The starting design was a 63-residue helical minibinder that laid its third helix across the strands of the target, a DUF493 domain-containing protein from Gammaproteobacteria. All structures and binding changes described here came from computational prediction, and none was measured experimentally.

Target sequence: MNSKTPPDQTCSQDGFDLIDYPCDFAFKALCRVDKSAAESASEVMRQLVLAHVPESSLIETHVNQSRTGKFESVTLTVHLTAREELEAIYRSVSASPLVVMTL

Starting design: NNNKKKKKKSLFKLYKGIEEYIRTTFDELKEAIKKDKDKDEAIDLIIFVTEQVIEEIIEHLLQ

Modelled complex:
Amino acid sequence: MNSKTPPDQTCSQDGFDLIDYPCDFAFKALCRVDKSAAESASEVMRQLVLAHVPESSLIETHVNQSRTGKFESVTLTVHLTAREELEAIYRSVSASPLVVMTL
Amino acid sequence: NNNKKKKKKSLFKLYKGIEEYIRTTFDELKEAIKKDKDKDEAIDLIIFVTEQVIEEIIEHLLQ
């Protein structure tokens, strides 16, 4: 149902099981920029991540803009303690209407 | 041990990037053209997606 391809049912479910926890994991969300919006895409993505992990676990946020500024990538480096956090973050981020794709 | 898991994680990210790229570029561009949407925005999106996927591939292959 999600128009973005979430990683929630990867063809290799062993990928999530093979990750050693705790770890630092970089989520990348390619987002549409809406200049009329009250919050930037990076602020929205940070809020989605912080719904699942404490603020101290959000290590870094990096933003790259497209040539015209109509799109931007938000890279969030997060300290994960369990697989459930990885899955929850991907699910929440990919469900956002701002997100074109997740990496 | 963990070295094989790190290689599998890198391959997972590569596959995810390729699959997302193919789906997004093919379906989204066709829908944008079909609906007579702003071609400049569609081109900008495709260039940006391409750059971000390539960046992920380079980061995992070349470090």

On the binder's third helix, F48 nestled among target L30, N64 to S66 and F71 to S73. Binder D44 hydrogen-bonded to S66 and T68 in a target loop, binder L45 and V49 covered nonpolar surface, and binder Q52, E55 and E56 gathered around target K28. Nearer the binder's N-terminus, F12 met target F16, while K13 and K16 reached the target's last residue, L103.

Round 1 tried G17A/V49L, which was predicted to be neutral. Binder L49 lay against target L30 and M101 just as valine had, and binder position 17 still only grazed target L103. This nonpolar patch seemed to accept a larger aliphatic side chain without rewarding it, and the starting design remained the incumbent.

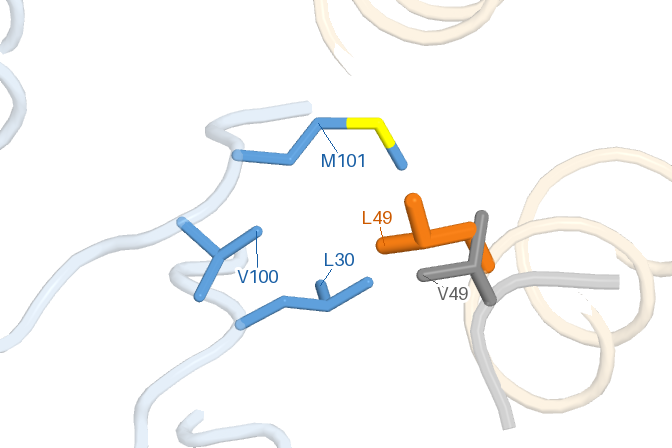
V49L beside target L30, V100 and M101, with the old side chain gray, the new one orange and target residues blue. Here and below, any dashes link polar atoms that lie close in one sampled model; the text counts only contacts that most of the models share.

In round 2, E20R/Y21K/E56N left predicted binding about level and was not kept. In a shifted pose, binder K21 hydrogen-bonded to target T102, but R20 gave up contact with target M101 and N56 lost the salt bridge to target K28. These effects may have cancelled.

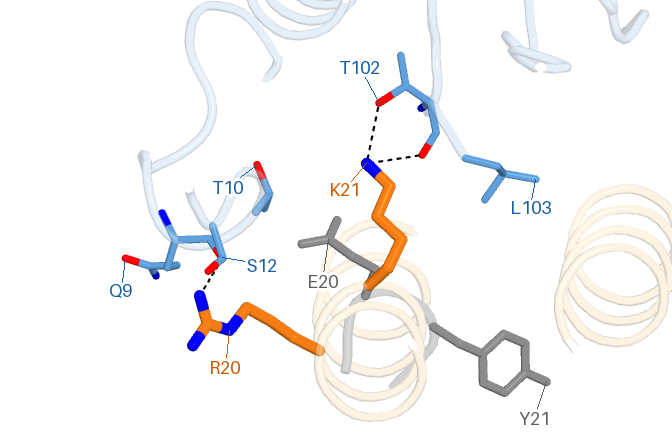
Y21K and E20R near target Q9, T10, S12, T102 and L103, with the old binder laid onto the new pose.

Round 3 brought F48Y/Q52G/E55F and a large predicted loss. The binder could not be placed reliably, so only the old contacts offered clues. Binder Q52 had hydrogen-bonded to target K28 and S73, and E55 had paired with that lysine. Neither replacement could do the same, and glycine also tends to destabilize a helix.

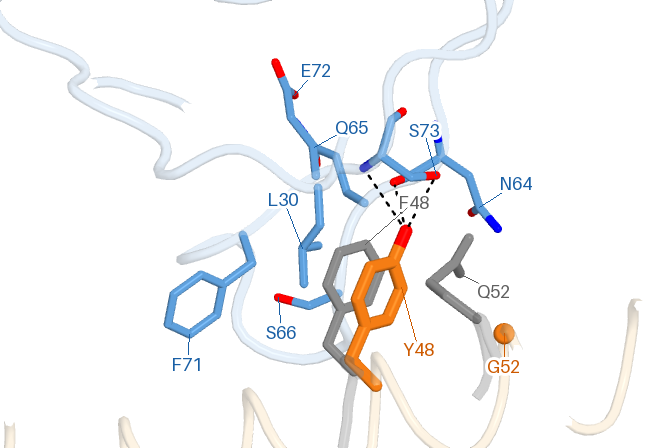
F48Y and Q52G among target L30, N64 to S66 and F71 to S73.

K5I/L45M/F48D, in round 4, was predicted to be strongly deleterious, and no dependable pose emerged. Aspartate put a small, charged group where the ring of binder F48 had covered target L30 and F71. That was a plausible cause, though it could not be separated from the other changes.

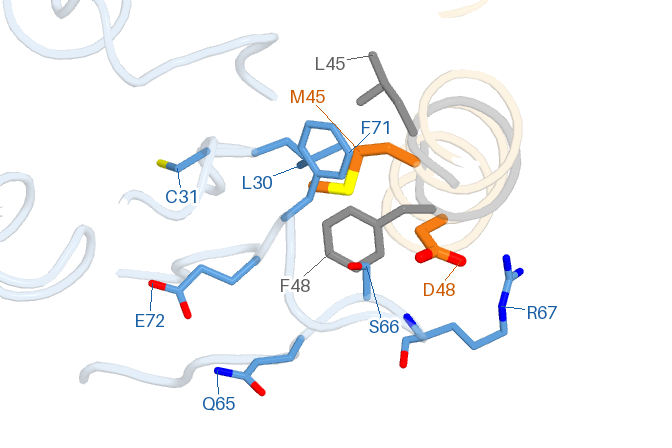
L45M and F48D near target L30, S66 and F71, with the variant laid onto the earlier pose.

Round 5 tested L45I/F48Y, with little predicted effect. Binder Y48 kept contact with target L30, S66 and F71 and hydrogen-bonded to the backbone of target S73, while I45 kept target F71 but lost V100. Tyrosine thus appeared tolerable, which pointed toward Q52G or E55F as the trouble in round 3. The incumbent stayed.

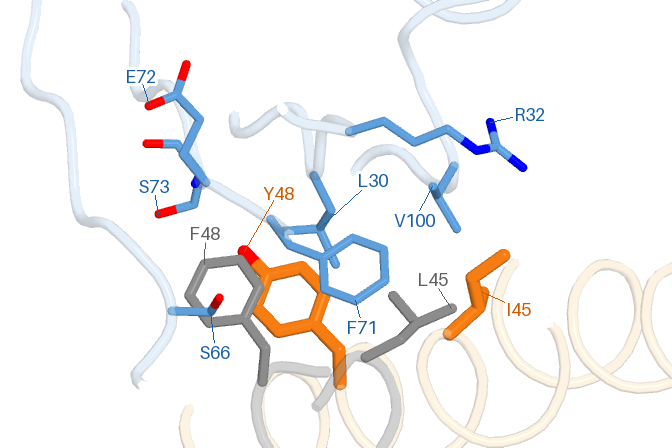
F48Y and L45I beside target L30, S66, F71, S73 and V100.

Round 6 introduced L14I/E28Q/Q52E, a predicted gain that became the incumbent. Binder E52 formed a salt bridge with target K28 while keeping the hydrogen bond to target S73. Binder I14 settled against target G15, F16 and I19, where leucine had made no lasting contact, and Q28 sat at the fringe near target M101 and T102. The pose shifted, pairing the backbone of binder K9 with those of target D24 and A26, while binder E55 and E56 lost their bridges to target K28. A better-placed charge and new hydrophobic contact could both have helped.

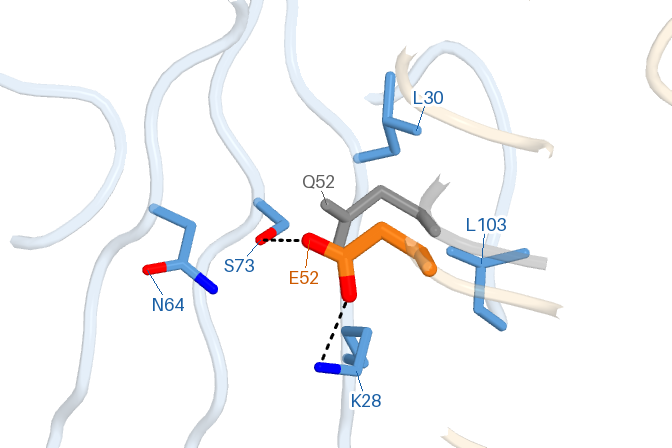
Q52E with target K28, L30, N64, S73 and L103.

In round 7, D38E/E41A/D44R was predicted to diminish binding sharply, leaving the pose uncertain. Binder E41 had formed a salt bridge with target R32, and D44 had hydrogen-bonded to target S66 and T68. Removing one acid and reversing the other's charge probably suited this region poorly, since target R67 and K70 also lay close by.

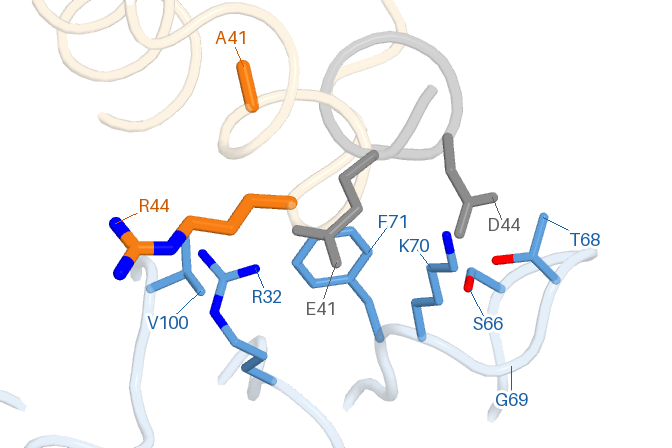
D44R and E41A near target R32, S66, T68 and K70, with the variant laid onto the earlier pose.

A predicted loss followed K9R/L29A/E51D in round 8. Binder R9 still met target C23 and F25, but lost target I19 and the backbone pairing. The shorter A29 no longer reached target M101, and D51 lost the salt bridge to target R67. The binder also moved, so no single change could be blamed.

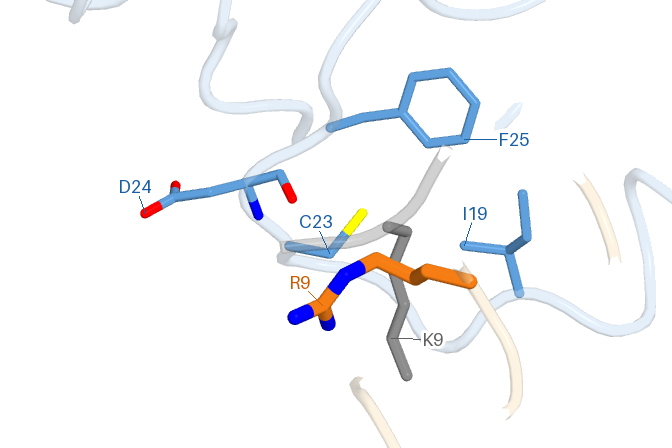
K9R beside target I19, C23, D24 and F25.

Round 9 tried L29F/E41L/I47N, which was predicted to be deleterious. Binder L41 stayed against target K70 and F71 but had no charge to offer target R32. Binder F29 lost target M101 despite its size, and N47 made no lasting contact. The shifted pose also undid the backbone pairing of binder K9.

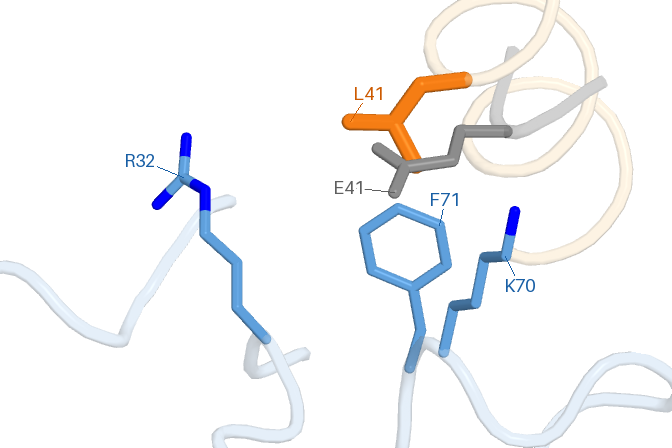
E41L with target R32, K70 and F71.

Round 10, L11D/D44H/L45K, gave a large predicted loss and no trustworthy placement. Binder L11 had rested on target Y90, T102 and L103, and binder L45 on target L30, F71 and V100. Lysine would probably be costly to bury in the latter patch, and histidine may have been a poor substitute for the acid at target S66 and T68.

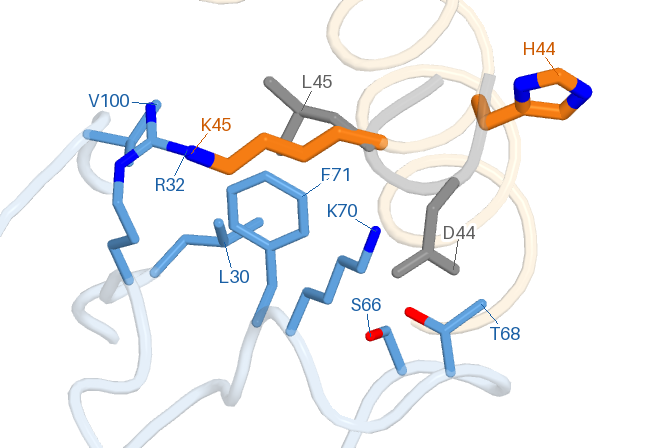
D44H and L45K near target L30, S66, T68, F71 and V100, with the variant laid onto the earlier pose.

In round 11, L11E/D36V was predicted to boost binding, and both changes were carried forward. The local contacts did not explain this: binder E11 lost the leucine's contacts, and V36 lost a salt bridge to target R32. Any benefit may have come from the new pose, in which binder K13 and D44 hydrogen-bonded to the target backbone at L103 and R67, respectively. The backbone pairing of binder K9 disappeared here too, so it did not seem indispensable.

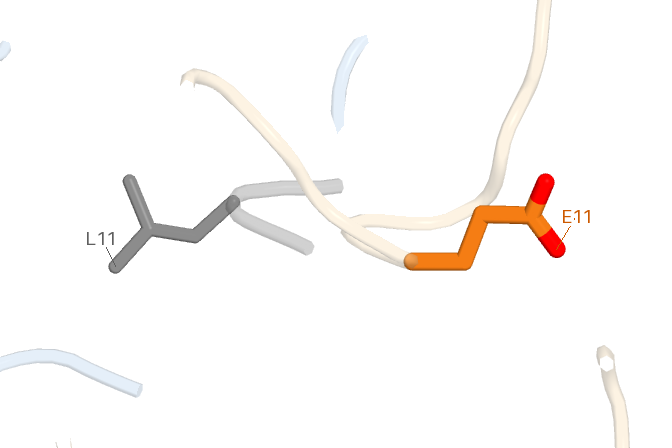
L11E, with the old binder laid onto the new pose and no target residue close enough to be drawn.

Round 12 paired E41P/F48I and was predicted to be severely deleterious. The complex could not be modelled with confidence. Proline removed the binder's charge partner for target R32 and may have disturbed the third helix, while branched isoleucine was unlikely to reproduce the broad, flat contact of binder F48.

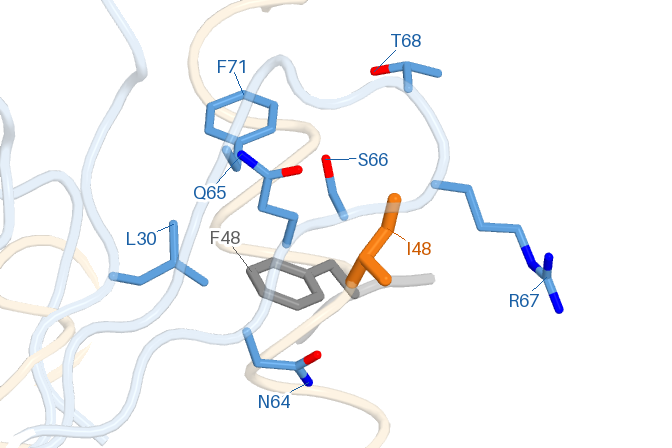
F48I near target L30, N64 to T68 and F71, with the variant laid onto the earlier pose.

With Y21N/F48L in round 13, predicted binding diminished. Binder L48 held much of the phenylalanine's site but fell short of target N64 and Q65, and in the altered pose binder L45 left target L30. Binder position 21 was peripheral before and after, making incomplete filling of the aromatic site the likelier explanation.

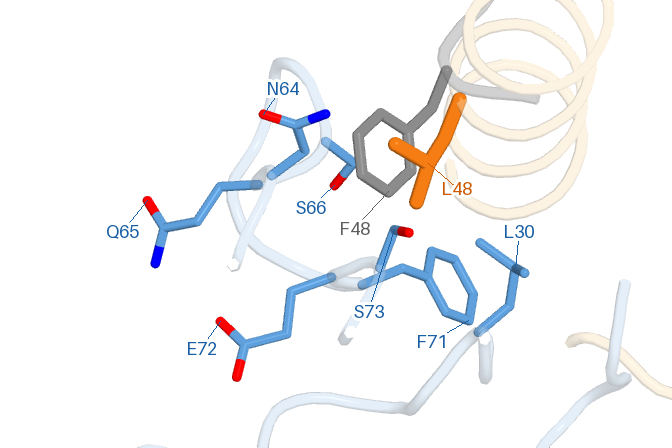
F48L among target L30, N64 to S66 and F71 to S73.

Round 14 tested T25N/D44R, a large predicted loss. Binder D44 had hydrogen-bonded to target S66 and T68 and to the loop's backbone, whereas R44 merely leaned on T68. Closer contact between binder N25 and target M101 and L103 did not make up the difference. As in round 7, the loop appeared to prefer a negatively charged acceptor.

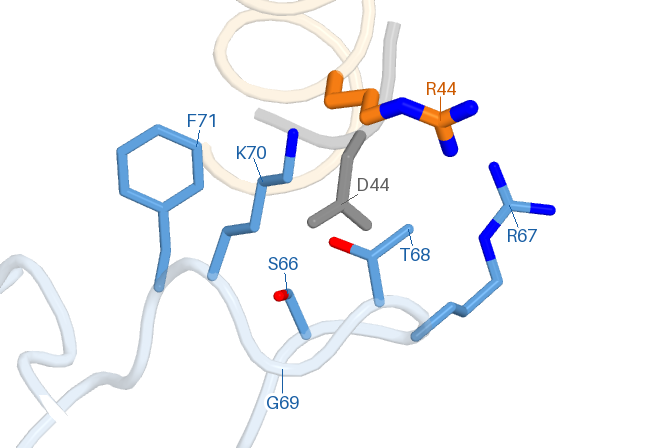
D44R beside target S66 to F71.

K13M/Q28Y/E41R, in round 15, was predicted to diminish binding greatly, and the binder's position became uncertain. Methionine could not make the hydrogen bond from binder K13 to target L103. Tyrosine added bulk where binder Q28 had met target M101 and T102, and R41 replaced the partner of target R32 with a like charge. Any of these could have contributed.

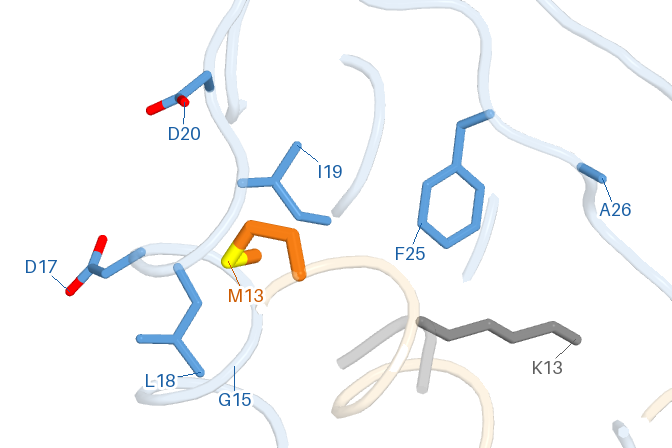
K13M near target L18, I19, F25 and A26, with the variant laid onto the earlier pose.

Round 16 brought S10T/L29D/K35L, for a steep predicted loss. Binder L35 gained contact with target V100 and a backbone hydrogen bond to target R32, while T10 stayed out of the interface. However, the pose shifted and both binder D29 and Q28 came away from target M101, suggesting that an acid was ill suited beside this methionine.

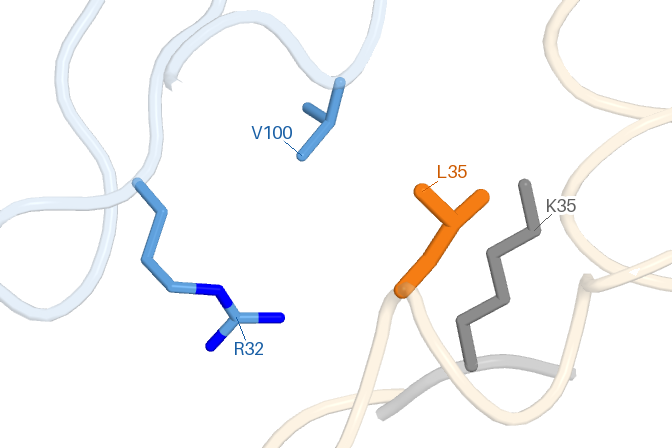
K35L with target R32 and V100.

In round 17, K13D/K16G/D44E was predicted to be beneficial and became the incumbent. Binder E44 kept the hydrogen bonds to target S66 and T68, engaged the target backbone at T68, G69 and K70, and formed a salt bridge with K70. The extra methylene plausibly carried the same charge deeper into the loop. Binder D13 lost the lysine's hold on target L103 and, like G16, only brushed target L18. The pose also moved, bringing binder K8 to target E60 and T77 and restoring backbone pairing at binder K9, so D44E could not take sole credit.

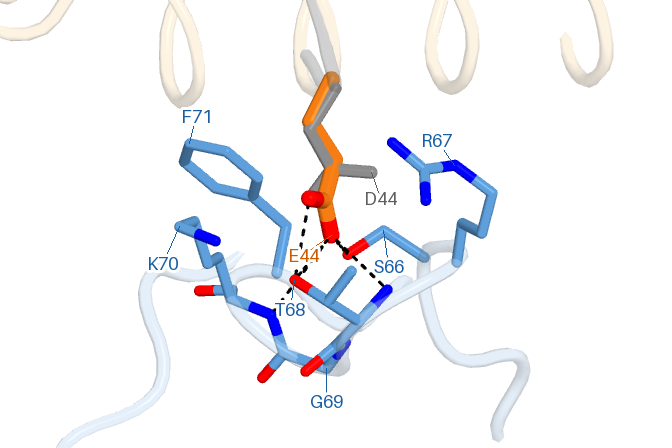
D44E beside target S66 to F71.

Round 18 tried Y15W/E44Y/E52F, which was predicted to be highly deleterious. Binder Y44 lay against target T68, K70 and F71 without the glutamate's polar bonds. Binder F52 kept target L103 but lost the salt bridge to target K28 and the hydrogen bonds to target N64 and S73, while W15 remained off the interface. Aromatic bulk apparently could not replace the acids.

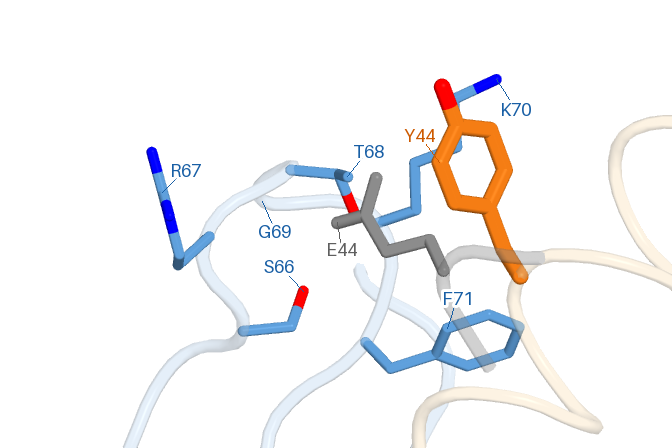
E44Y beside target S66 to F71.

In round 19, D13L/F48R produced a large predicted loss. Binder L13 picked up target I19, but R48 retained only target L30 and S66 from the ring's site. The neighbouring binder acids suffered too, with E44 losing its bridge to target K70 and E52 its hydrogen bond to target N64. A flexible, charged side chain probably fitted this site poorly.

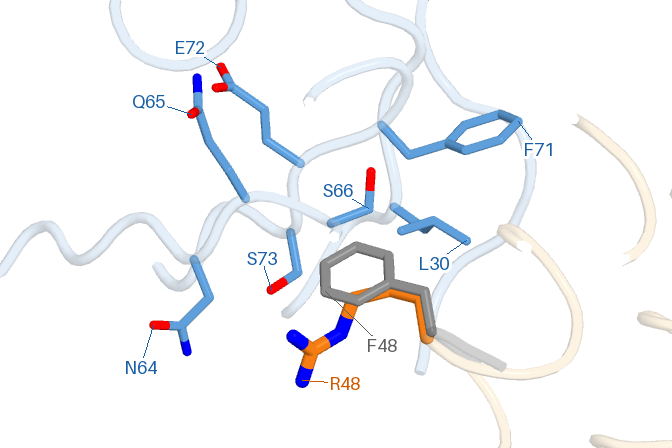
F48R among target L30, N64 to S66 and F71 to S73.

The best design overall was the incumbent from round 17, carrying L11E/K13D/L14I/K16G/E28Q/D36V/D44E/Q52E. It represented a large predicted gain over the start, and its interface was modelled with confidence.

Final design: NNNKKKKKKSEFDIYGGIEEYIRTTFDQLKEAIKKVKDKDEAIELIIFVTEEVIEEIIEHLLQ

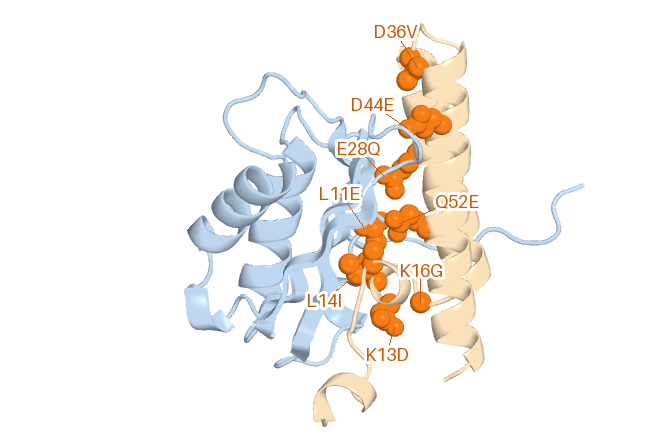
The final complex, with the target pale blue, the binder pale orange and side chains that differ from the start as orange spheres.

For this target, the predictions favored a helix presenting an aromatic ring flanked by acids. Binder position 48 suited phenylalanine, or tyrosine, against target L30, S66 and F71, while every variant with an aliphatic or charged residue there lost ground. The favored acids were binder E41 for target R32, E44 for the target loop from S66 to K70, and E52 for target K28, N64 and S73.

Nonpolar support came from binder L45 against target L30, F71 and V100, binder L29 and V49 against target M101, and binder I14 against target F16, I19 and F25. Contacts from binder K8, K9 and E11 varied with the pose and were less dependable guides. Because changes always came in groups, each preference remained an inference. Taken together, the predictions argued against basic or aromatic residues at binder position 44, removing the acid at 41, glycine or phenylalanine at 52, replacing the leucine at 29, and placing a charge at 45 or 48.